# Reading a Nanobody Interface, One Substitution at a Time

The target is an ASCH domain-containing protein from Armatimonadota, and the binder is a nanobody.

Target sequence: MAKKTWAQKMESGGDPEIETAAKDFSWVKAGTRILILNPRIVRDRVAKLGVGEFKTPAELREEWAGEYGADMTCPLTVGIFLRIVSEAAWDEHLAGAPLDSVTPFWRVVDPKSPLAKKLRCGQEFLAEMRAREAA

Starting nanobody sequence: QVQLQESGGGLVQAGGSLRLSCAASGNTSNLYIMGWYRQAPGKEREFVAAILKEGITDYADSVKGRFTISRDNAKNTVYLQMNSLKPEDTAVYYCASMIGGYWGQGTQVTVSS

A model of the two together, with the target as the first chain:
Amino acid sequence: MAKKTWAQKMESGGDPEIETAAKDFSWVKAGTRILILNPRIVRDRVAKLGVGEFKTPAELREEWAGEYGADMTCPLTVGIFLRIVSEAAWDEHLAGAPLDSVTPFWRVVDPKSPLAKKLRCGQEFLAEMRAREAA
Amino acid sequence: QVQLQESGGGLVQAGGSLRLSCAASGNTSNLYIMGWYRQAPGKEREFVAAILKEGITDYADSVKGRFTISRDNAKNTVYLQMNSLKPEDTAVYYCASMIGGYWGQGTQVTVSS
């Protein structure tokens, strides 16, 4: 079965929503207002990070929750969207785009993170780019 | 309030296939992220697969390429197609509404060698 490309997955999702948790769950209490974004907003926010400007997904989720007036940003969807953003940027690079023209996902994805293990670019690429920018 | 009901579990030989279903009923407006978790005896519940309303999926490494999650939004039903089953896939499989905080009661999957 044909799978959607990473570029096609970037076009998925609707407008940002705030959902209220109906019951306690392992990571959220009932009544918590949870922001759900989309891959395009995540891409645009990551694209604003400059050379040597590193942020964790947790820091970004906190910033975005405040921006949209929610209690938190959903960590599950942010993980999924960051993977889509990273892999779409990697596809652009593999197609010939210079690294300084693609979304700078290495500024958010820690080489030691579980997300890094899923990325085709590899953990060494992430470490090298981050080390280069920190110098 | 949402009720989640799993079905489709059973006993199957290694290499076989099963298809799990999870039907959601009640107030289904809060079903943006649906997923499957599993719990083997003596182990903690672990993530298997998730699917967003628009069809984006994510899988645990241990099942990637063998399991496929899908959903039918019109029926408020989520499916887990499990192929190439291994004895280590033996567990109770739970459907979950991951934003809403709802769990199904689970369905047993047993894979014999």

Nothing here was measured: the structures, and the verdict on every substitution, come from a structure prediction model's own assessment of the interface. Residues are numbered sequentially along each chain.

## 1. Y32A/K53R

What is the net effect on binding when the starting design is altered to give the Y32A/K53R variant?

A net gain in binding is predicted, and both substitutions carry forward. Binder position 32 is in CDR1, where Y32 packs against the target's I36; A32 makes only light contact with E17, E19 and I36. In CDR2, K53 has no steady partner, while R53 forms a salt bridge with the target's E17 and E19. Binder I33 also now reaches I36. A positive side chain facing two acidic ones probably helps, though the pair was tested together, so neither change can claim the gain.

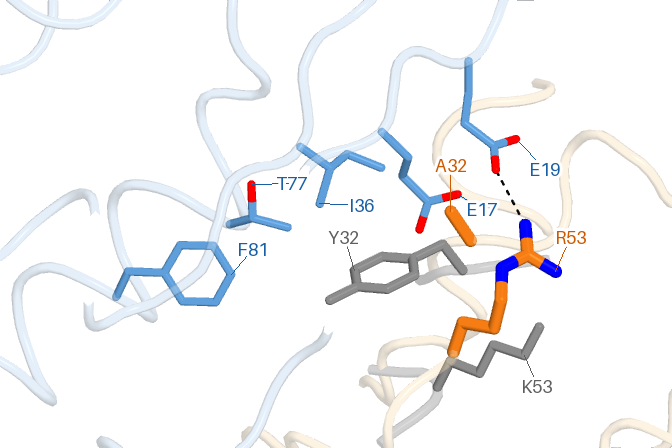
Y32A and K53R near target residues E17, E19, I36, T77 and F81, with the old side chains in gray, the new in orange and the target in blue. Here and below, any dashes link polar atoms that lie close in one sampled model; some don't hold up in repeat predictions, and the text doesn't count them.

## 2. L52S/G100M/G101Q

Sort L52S/G100M/G101Q into one of three bins: stronger binder, weaker binder, or no change.

Weaker binder, by a wide predicted margin, so the parent stands. In the parent, CDR2 residue L52 packs on the target's T77 and F81. In CDR3, G100 pairs backbone to backbone with K23, and G101 lightly touches K23 and F25. With all three changed, the model no longer settles on a trustworthy placement for the binder. Swapping an oily leucine for a small polar serine plausibly costs something against T77 and F81, but the three effects can't be separated.

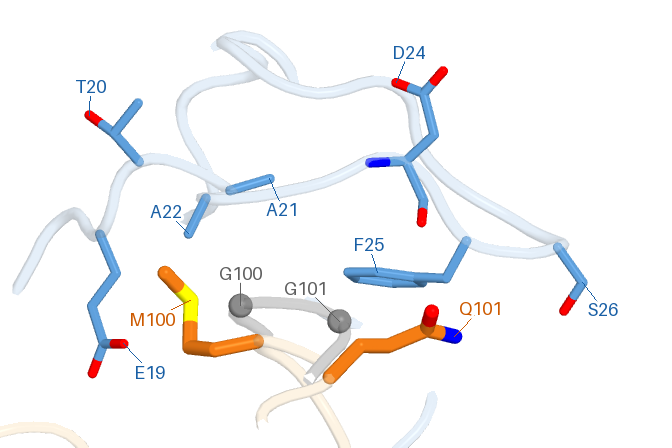
G100M and G101Q, shown with target residues E19, T20, A21, A22, D24, F25 and S26.

## 3. R53N

Determine whether binding rises after R53N.

No, it is predicted to fall, clearly though not drastically, and R53 stays. This substitution stands alone, so it tests the CDR2 arginine directly. R53 holds a salt bridge with the target's E17 and E19; N53 has no steady contact at all. Asparagine is polar but uncharged, so the likely reason is the loss of charge pairing with the two glutamates.

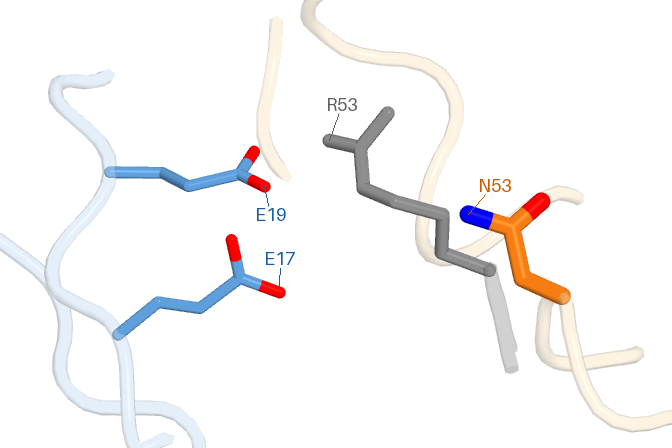
R53N beside target residues E17 and E19.

## 4. G101D

Assuming the G101D variant were built, would it beat the parent at binding the target?

Probably not; it is expected to fall far short, and G101 is kept. In CDR3, G101 only brushes the target's K23 and F25. D101 packs on F25, and binder D58 gains a salt bridge with the target's R83. Against that, I99 loses W27, G100 loses its backbone pairing with K23, and W103 loses F25. The new aspartate seems to come at the expense of its CDR3 neighbors.

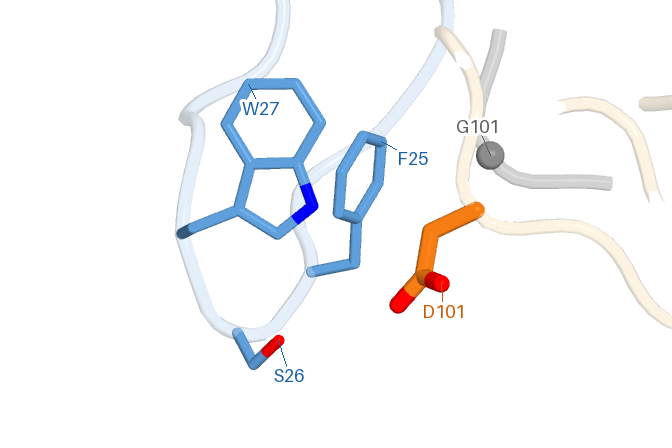
G101D with target residues F25, S26 and W27.

## 5. I33L/E54G/G100S

What is the net effect on binding when the parent is altered to give the I33L/E54G/G100S variant?

A net gain in binding is predicted, and all three substitutions join the parent. In CDR1, I33 packs on the target's I36 and T77, while L33 packs on L76 and T77. In CDR2, E54 packs on G13, and G54 makes only faint contact with S12, G13 and G14. In CDR3, the backbone of residue 100 trades its pairing with K23 for hydrogen bonds to E19 and A22. The rearranged CDR3 backbone may matter most, but the trio was tested as a unit.

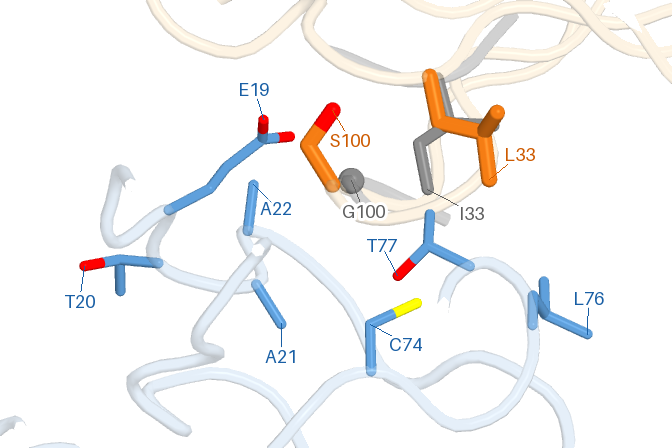
G100S and I33L with target residues E19, T20, A21, A22, C74, L76 and T77.

## 6. I56N/S100Y/Y102N

Sort I56N/S100Y/Y102N into one of three bins: stronger binder, weaker binder, or no change.

Weaker binder, with a large predicted drop; none of the three is kept. CDR2 residue I56 packs on the target's S12, G13, P39 and F81. N56 instead hydrogen-bonds to S12 and packs on I84. In CDR3, Y100 loses the backbone bond to E19, and N102 hydrogen-bonds to K23 where Y102 had packed on A22 and K23. Replacing greasy isoleucine with polar asparagine likely suits P39 and F81 poorly, though the other two changes may share the blame.

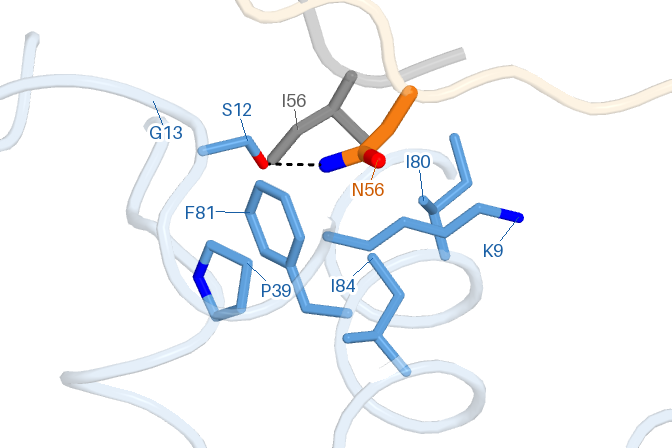
I56N among target residues K9, S12, G13, P39, I80, F81 and I84.

## 7. L33K/R53Y/G101R

Determine whether binding rises after L33K/R53Y/G101R.

No, it is predicted to fall steeply, and the parent is unchanged. L33 in CDR1 packs on the target's L76 and T77, and R53 in CDR2 forms a salt bridge with E17. G101 in CDR3 lightly touches K23 and F25. The triple variant gets no reliable placement, so its new contacts can't be read. Two mismatches are plausible: a charged lysine against oily L76, and an uncharged tyrosine opposite E17. Which weighs more is unknown.

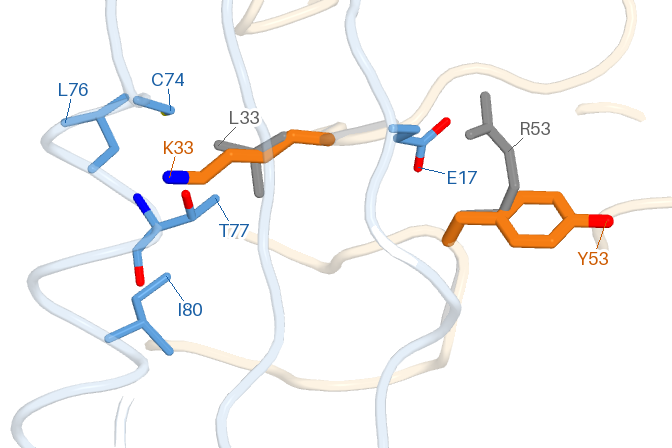
L33K and R53Y laid onto the earlier design's pose, with target residues E17, C74, L76, T77 and I80.

## 8. L52W

Assuming the L52W variant were built, would it beat the parent at binding the target?

Probably not; it is expected to fall far short, so L52 remains. In CDR2, L52 packs on the target's T77 and F81. W52 keeps F81, adds S12, G13 and P39, and lets T77 go. Elsewhere, binder D58 gains a salt bridge with the target's K118, but N30 loses its hydrogen bond to the backbone of T20, and I56 shifts from P39 to I80. More contact is not automatically better: tryptophan's bulk probably pushes its neighbors out of place.

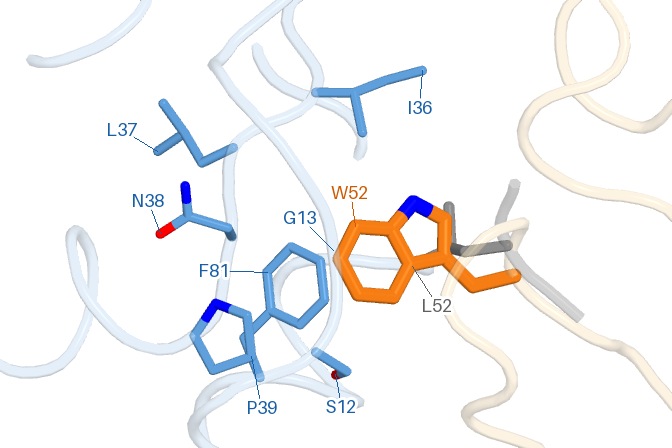
L52W with target residues S12, G13, I36, L37, N38, P39 and F81.

## 9. R53K/S100P

What is the net effect on binding when the parent is altered to give the R53K/S100P variant?

A net loss in binding is predicted, and a large one; R53 and S100 both stay. In CDR2, K53 keeps the salt bridge with the target's E17. In CDR3, P100 packs on A21 and A22 and keeps the backbone pairing with A22, but loses the backbone bond to E19. The bonds from N30 to T20's backbone and from A32's backbone to E19 also vanish. Since the charge pairing survives, proline's rigidity is the likelier culprit, but the pair doesn't prove it.

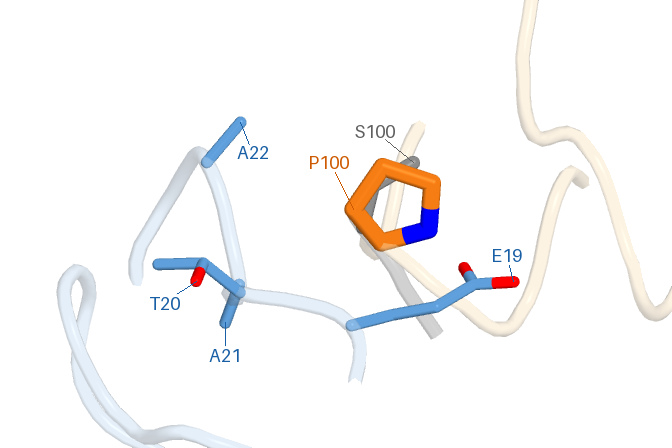
S100P with target residues E19, T20, A21 and A22.

## 10. G101D

Sort G101D, now made on a parent carrying L33, G54 and S100, into one of three bins: stronger binder, weaker binder, or no change.

Stronger binder, the model predicts, and D101 is carried forward. The same CDR3 substitution was strongly unfavorable on the earlier parent. Here the backbone of D101 hydrogen-bonds to the target's K23, and the residue packs on F25. S100 gives up its backbone pairing with A22 but adds a hydrogen bond to E19, and A32 packs on I36. A negative side chain near positive K23 is sensible chemistry, yet the reversal suggests that the surrounding loop decides whether it pays.

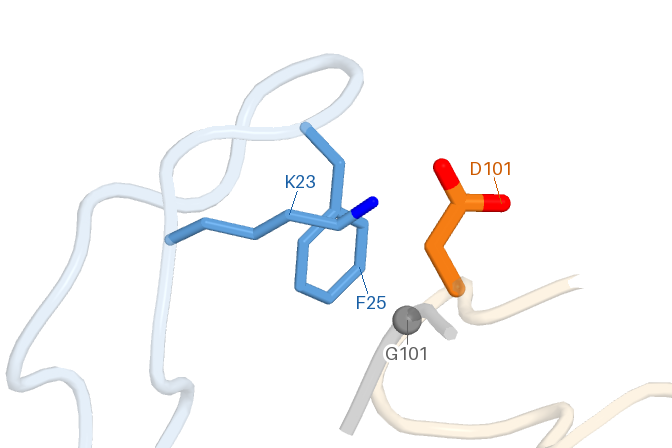
G101D with target residues K23 and F25.

## 11. A32Q/L52G/S100Q

Determine whether binding rises after A32Q/L52G/S100Q.

No, it is predicted to fall sharply, and the parent stays as it was. A32 in CDR1 packs on the target's I36 and hydrogen-bonds to E19 through its backbone. L52 in CDR2 packs on T77 and F81, and S100 in CDR3 hydrogen-bonds to E19. The variant has no dependable modelled placement. L52G strips away an entire oily side chain, a plausible loss, but the other two changes could matter as much.

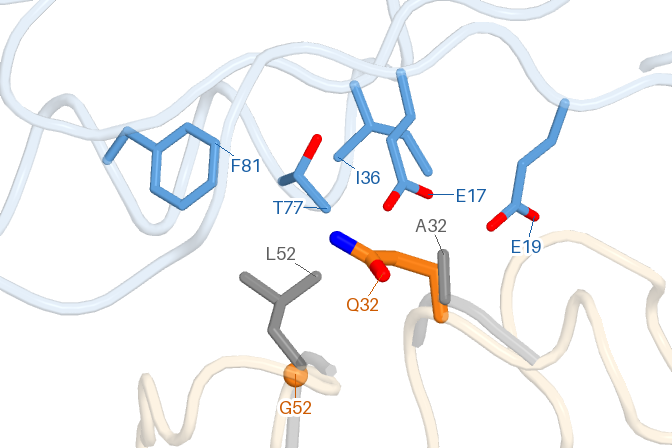
A32Q and L52G with target residues E17, E19, I36, T77 and F81.

## 12. A32F

Assuming the A32F variant were built, would it beat the parent at binding the target?

Probably not; a large shortfall is expected, and A32 is retained. F32 does pack on the target's E17 and I36, a broader contact than alanine's. However, the backbone bond from residue 32 to E19 disappears, as do the backbone pairing of G54 with G13 and the packing of I99 on I34. A large aromatic ring in CDR1 probably crowds this spot and disturbs the loops around it.

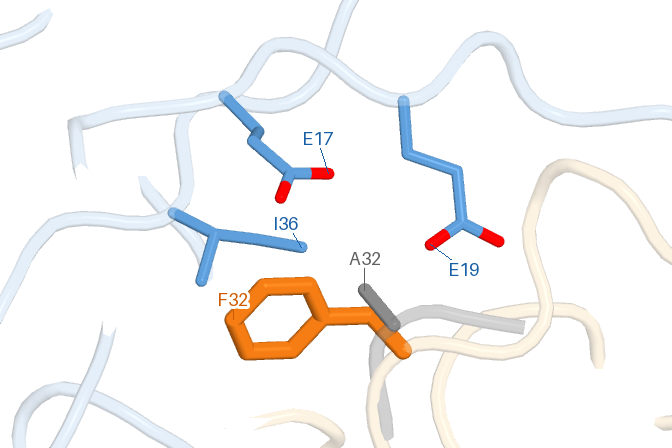
A32F with target residues E17, E19 and I36.

## 13. N30L

What is the net effect on binding when the parent is altered to give the N30L variant?

A net gain in binding is predicted, so L30 enters the parent. Position 30 is in CDR1, and both asparagine and leucine pack on the target's E19. With no other contact reported as changed, the interface doesn't explain the improvement. Leucine is the more hydrophobic of the two, which may favor burying it, but that is only a guess.

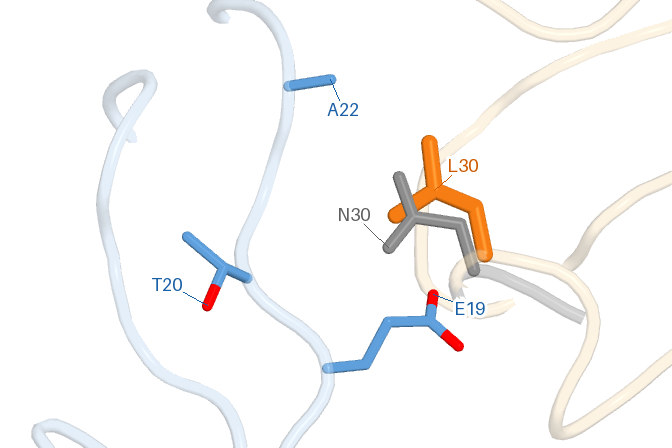
N30L with target residues E19, T20 and A22.

## 14. A32M/L52V

Sort A32M/L52V into one of three bins: stronger binder, weaker binder, or no change.

Weaker binder, by a plain predicted margin, and neither change is kept. M32 in CDR1 packs on the target's E17, E19 and I36 and retains the backbone bond to E19. V52 in CDR2 only grazes I36, T77 and F81, where L52 packs firmly on the last two. S100 also loses its backbone bond to E19. Valine's shorter side chain may leave T77 and F81 poorly covered, though M32 could contribute.

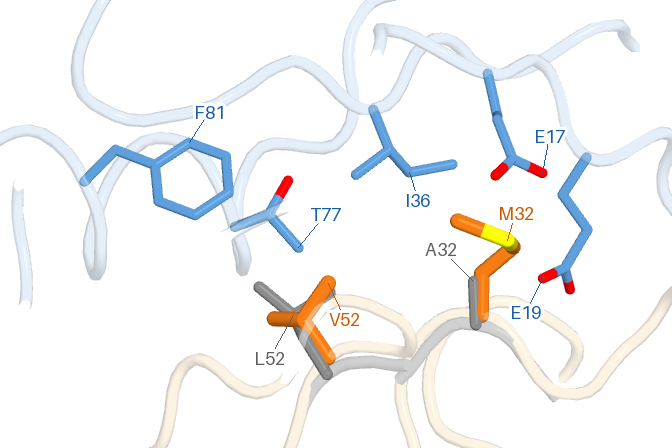
A32M and L52V with target residues E17, E19, I36, T77 and F81.

## 15. R53L/I56V

Determine whether binding rises after R53L/I56V.

No, it is predicted to fall heavily, and R53 and I56 remain. Both sit in CDR2: R53 forms a salt bridge with the target's E17, while I56 packs on S12, G13, P39 and F81. The variant can't be placed with confidence. Leucine cannot pair with a glutamate's charge, which is the likelier problem, since valine is only slightly smaller than isoleucine. The two were not separated, however.

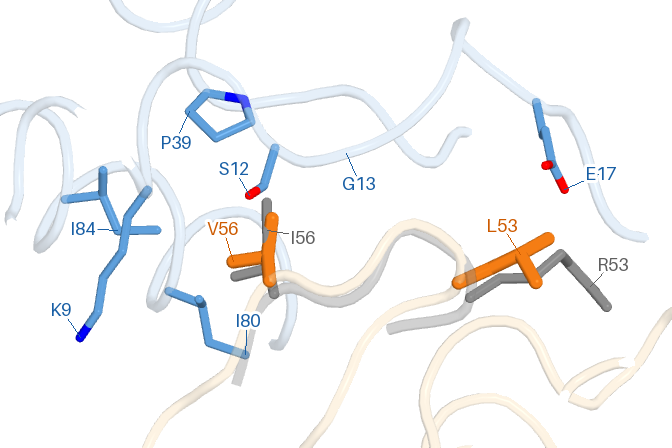
I56V and R53L with target residues K9, S12, G13, E17, P39, I80 and I84.

## 16. D101G

Assuming the D101G variant were built, would it beat the parent at binding the target?

Probably not; it is expected to fall far short, and D101 stays. G101 reverts to faint contact with the target's K23 and F25, losing the backbone bond to K23. S100 loses a hydrogen bond to E19, although it gains backbone pairings with A22 and K23, and I99 picks up W27. On this parent, the aspartate's charge near K23 appears worth more than those gains.

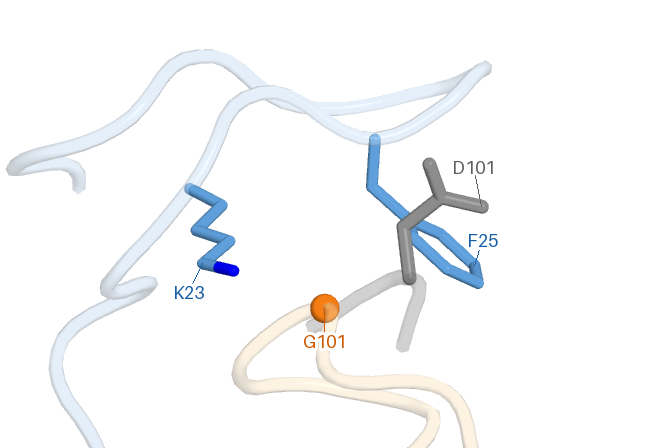
D101G with target residues K23 and F25.

## 17. D58M

What is the net effect on binding when the parent is altered to give the D58M variant?

A net loss in binding is predicted, and a large one, so D58 is kept. This CDR2 residue packs on the target's I80, and M58 does too. Yet M98 loses its packing on L76, and S100 loses its backbone bond to E19. Methionine also removes a negative charge close to the target's positive R83, a likely part of the cost.

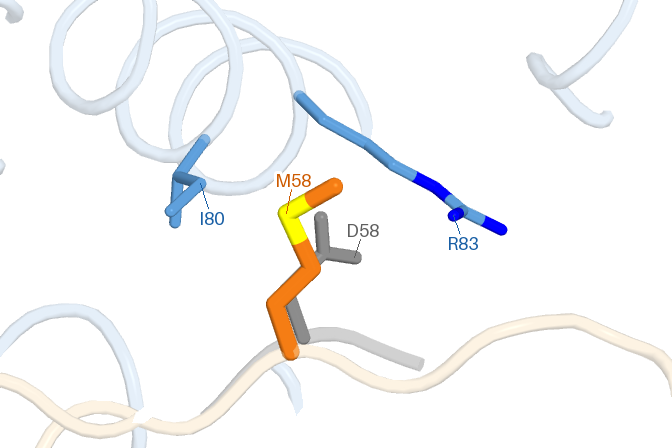
D58M with target residues I80 and R83.

## 18. L30V

Sort L30V into one of three bins: stronger binder, weaker binder, or no change.

No change is predicted, and the parent keeps L30. Both side chains in CDR1 pack on the target's E19. S100 loses its backbone bond to E19, evidently without a noticeable penalty. Valine and leucine are both oily and similar in size, which probably explains the tie.

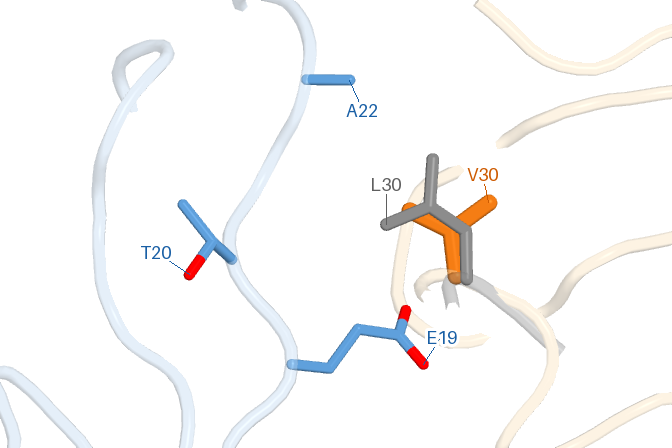
L30V with target residues E19, T20 and A22.

## What this target wants from a binder

The best design overall is the one reached with N30L. It carries N30L, Y32A, I33L, K53R, E54G, G100S and G101D, and is predicted to bind far better than the start.

Final nanobody sequence: QVQLQESGGGLVQAGGSLRLSCAASGNTSLLALMGWYRQAPGKEREFVAAILRGGITDYADSVKGRFTISRDNAKNTVYLQMNSLKPEDTAVYYCASMISDYWGQGTQVTVSS

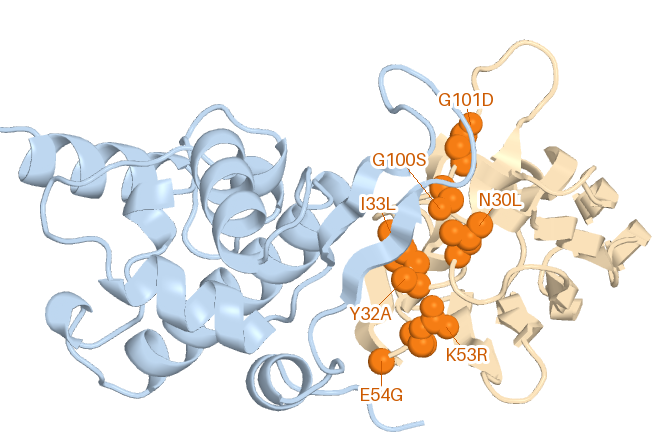
The whole final complex, with the target in pale blue, the binder in pale orange and the side chains that differ from the start as orange spheres.

The predictions favor matching each patch of the target in kind. Opposite acidic E17 and E19, binder position 53 wants a positive charge: losing it to asparagine alone was unfavorable. Arginine is the safe choice, as lysine was tried only alongside S100P.

Against T77 and F81, position 52 wants a leucine. Tryptophan alone was too much, and smaller residues did poorly, though always in company. Position 56 seems to want isoleucine over S12, G13, P39 and F81, and position 33 an oily side chain on L76; the evidence for both comes from combined changes.

Position 58 should stay acidic near R83. Position 32 favors small alanine, since phenylalanine there was costly. Position 30 accepts leucine or valine, with leucine predicted to beat asparagine.

In CDR3, serine at 100 works beside E19, while every bulkier or stiffer replacement came in a losing combination. Aspartate at 101 suits K23 and F25, but only once the neighboring changes are in place. Avoid, then, oversized side chains at 32 and 52 and lost charges at 53 and 58, and retest a rejected substitution when its surroundings change.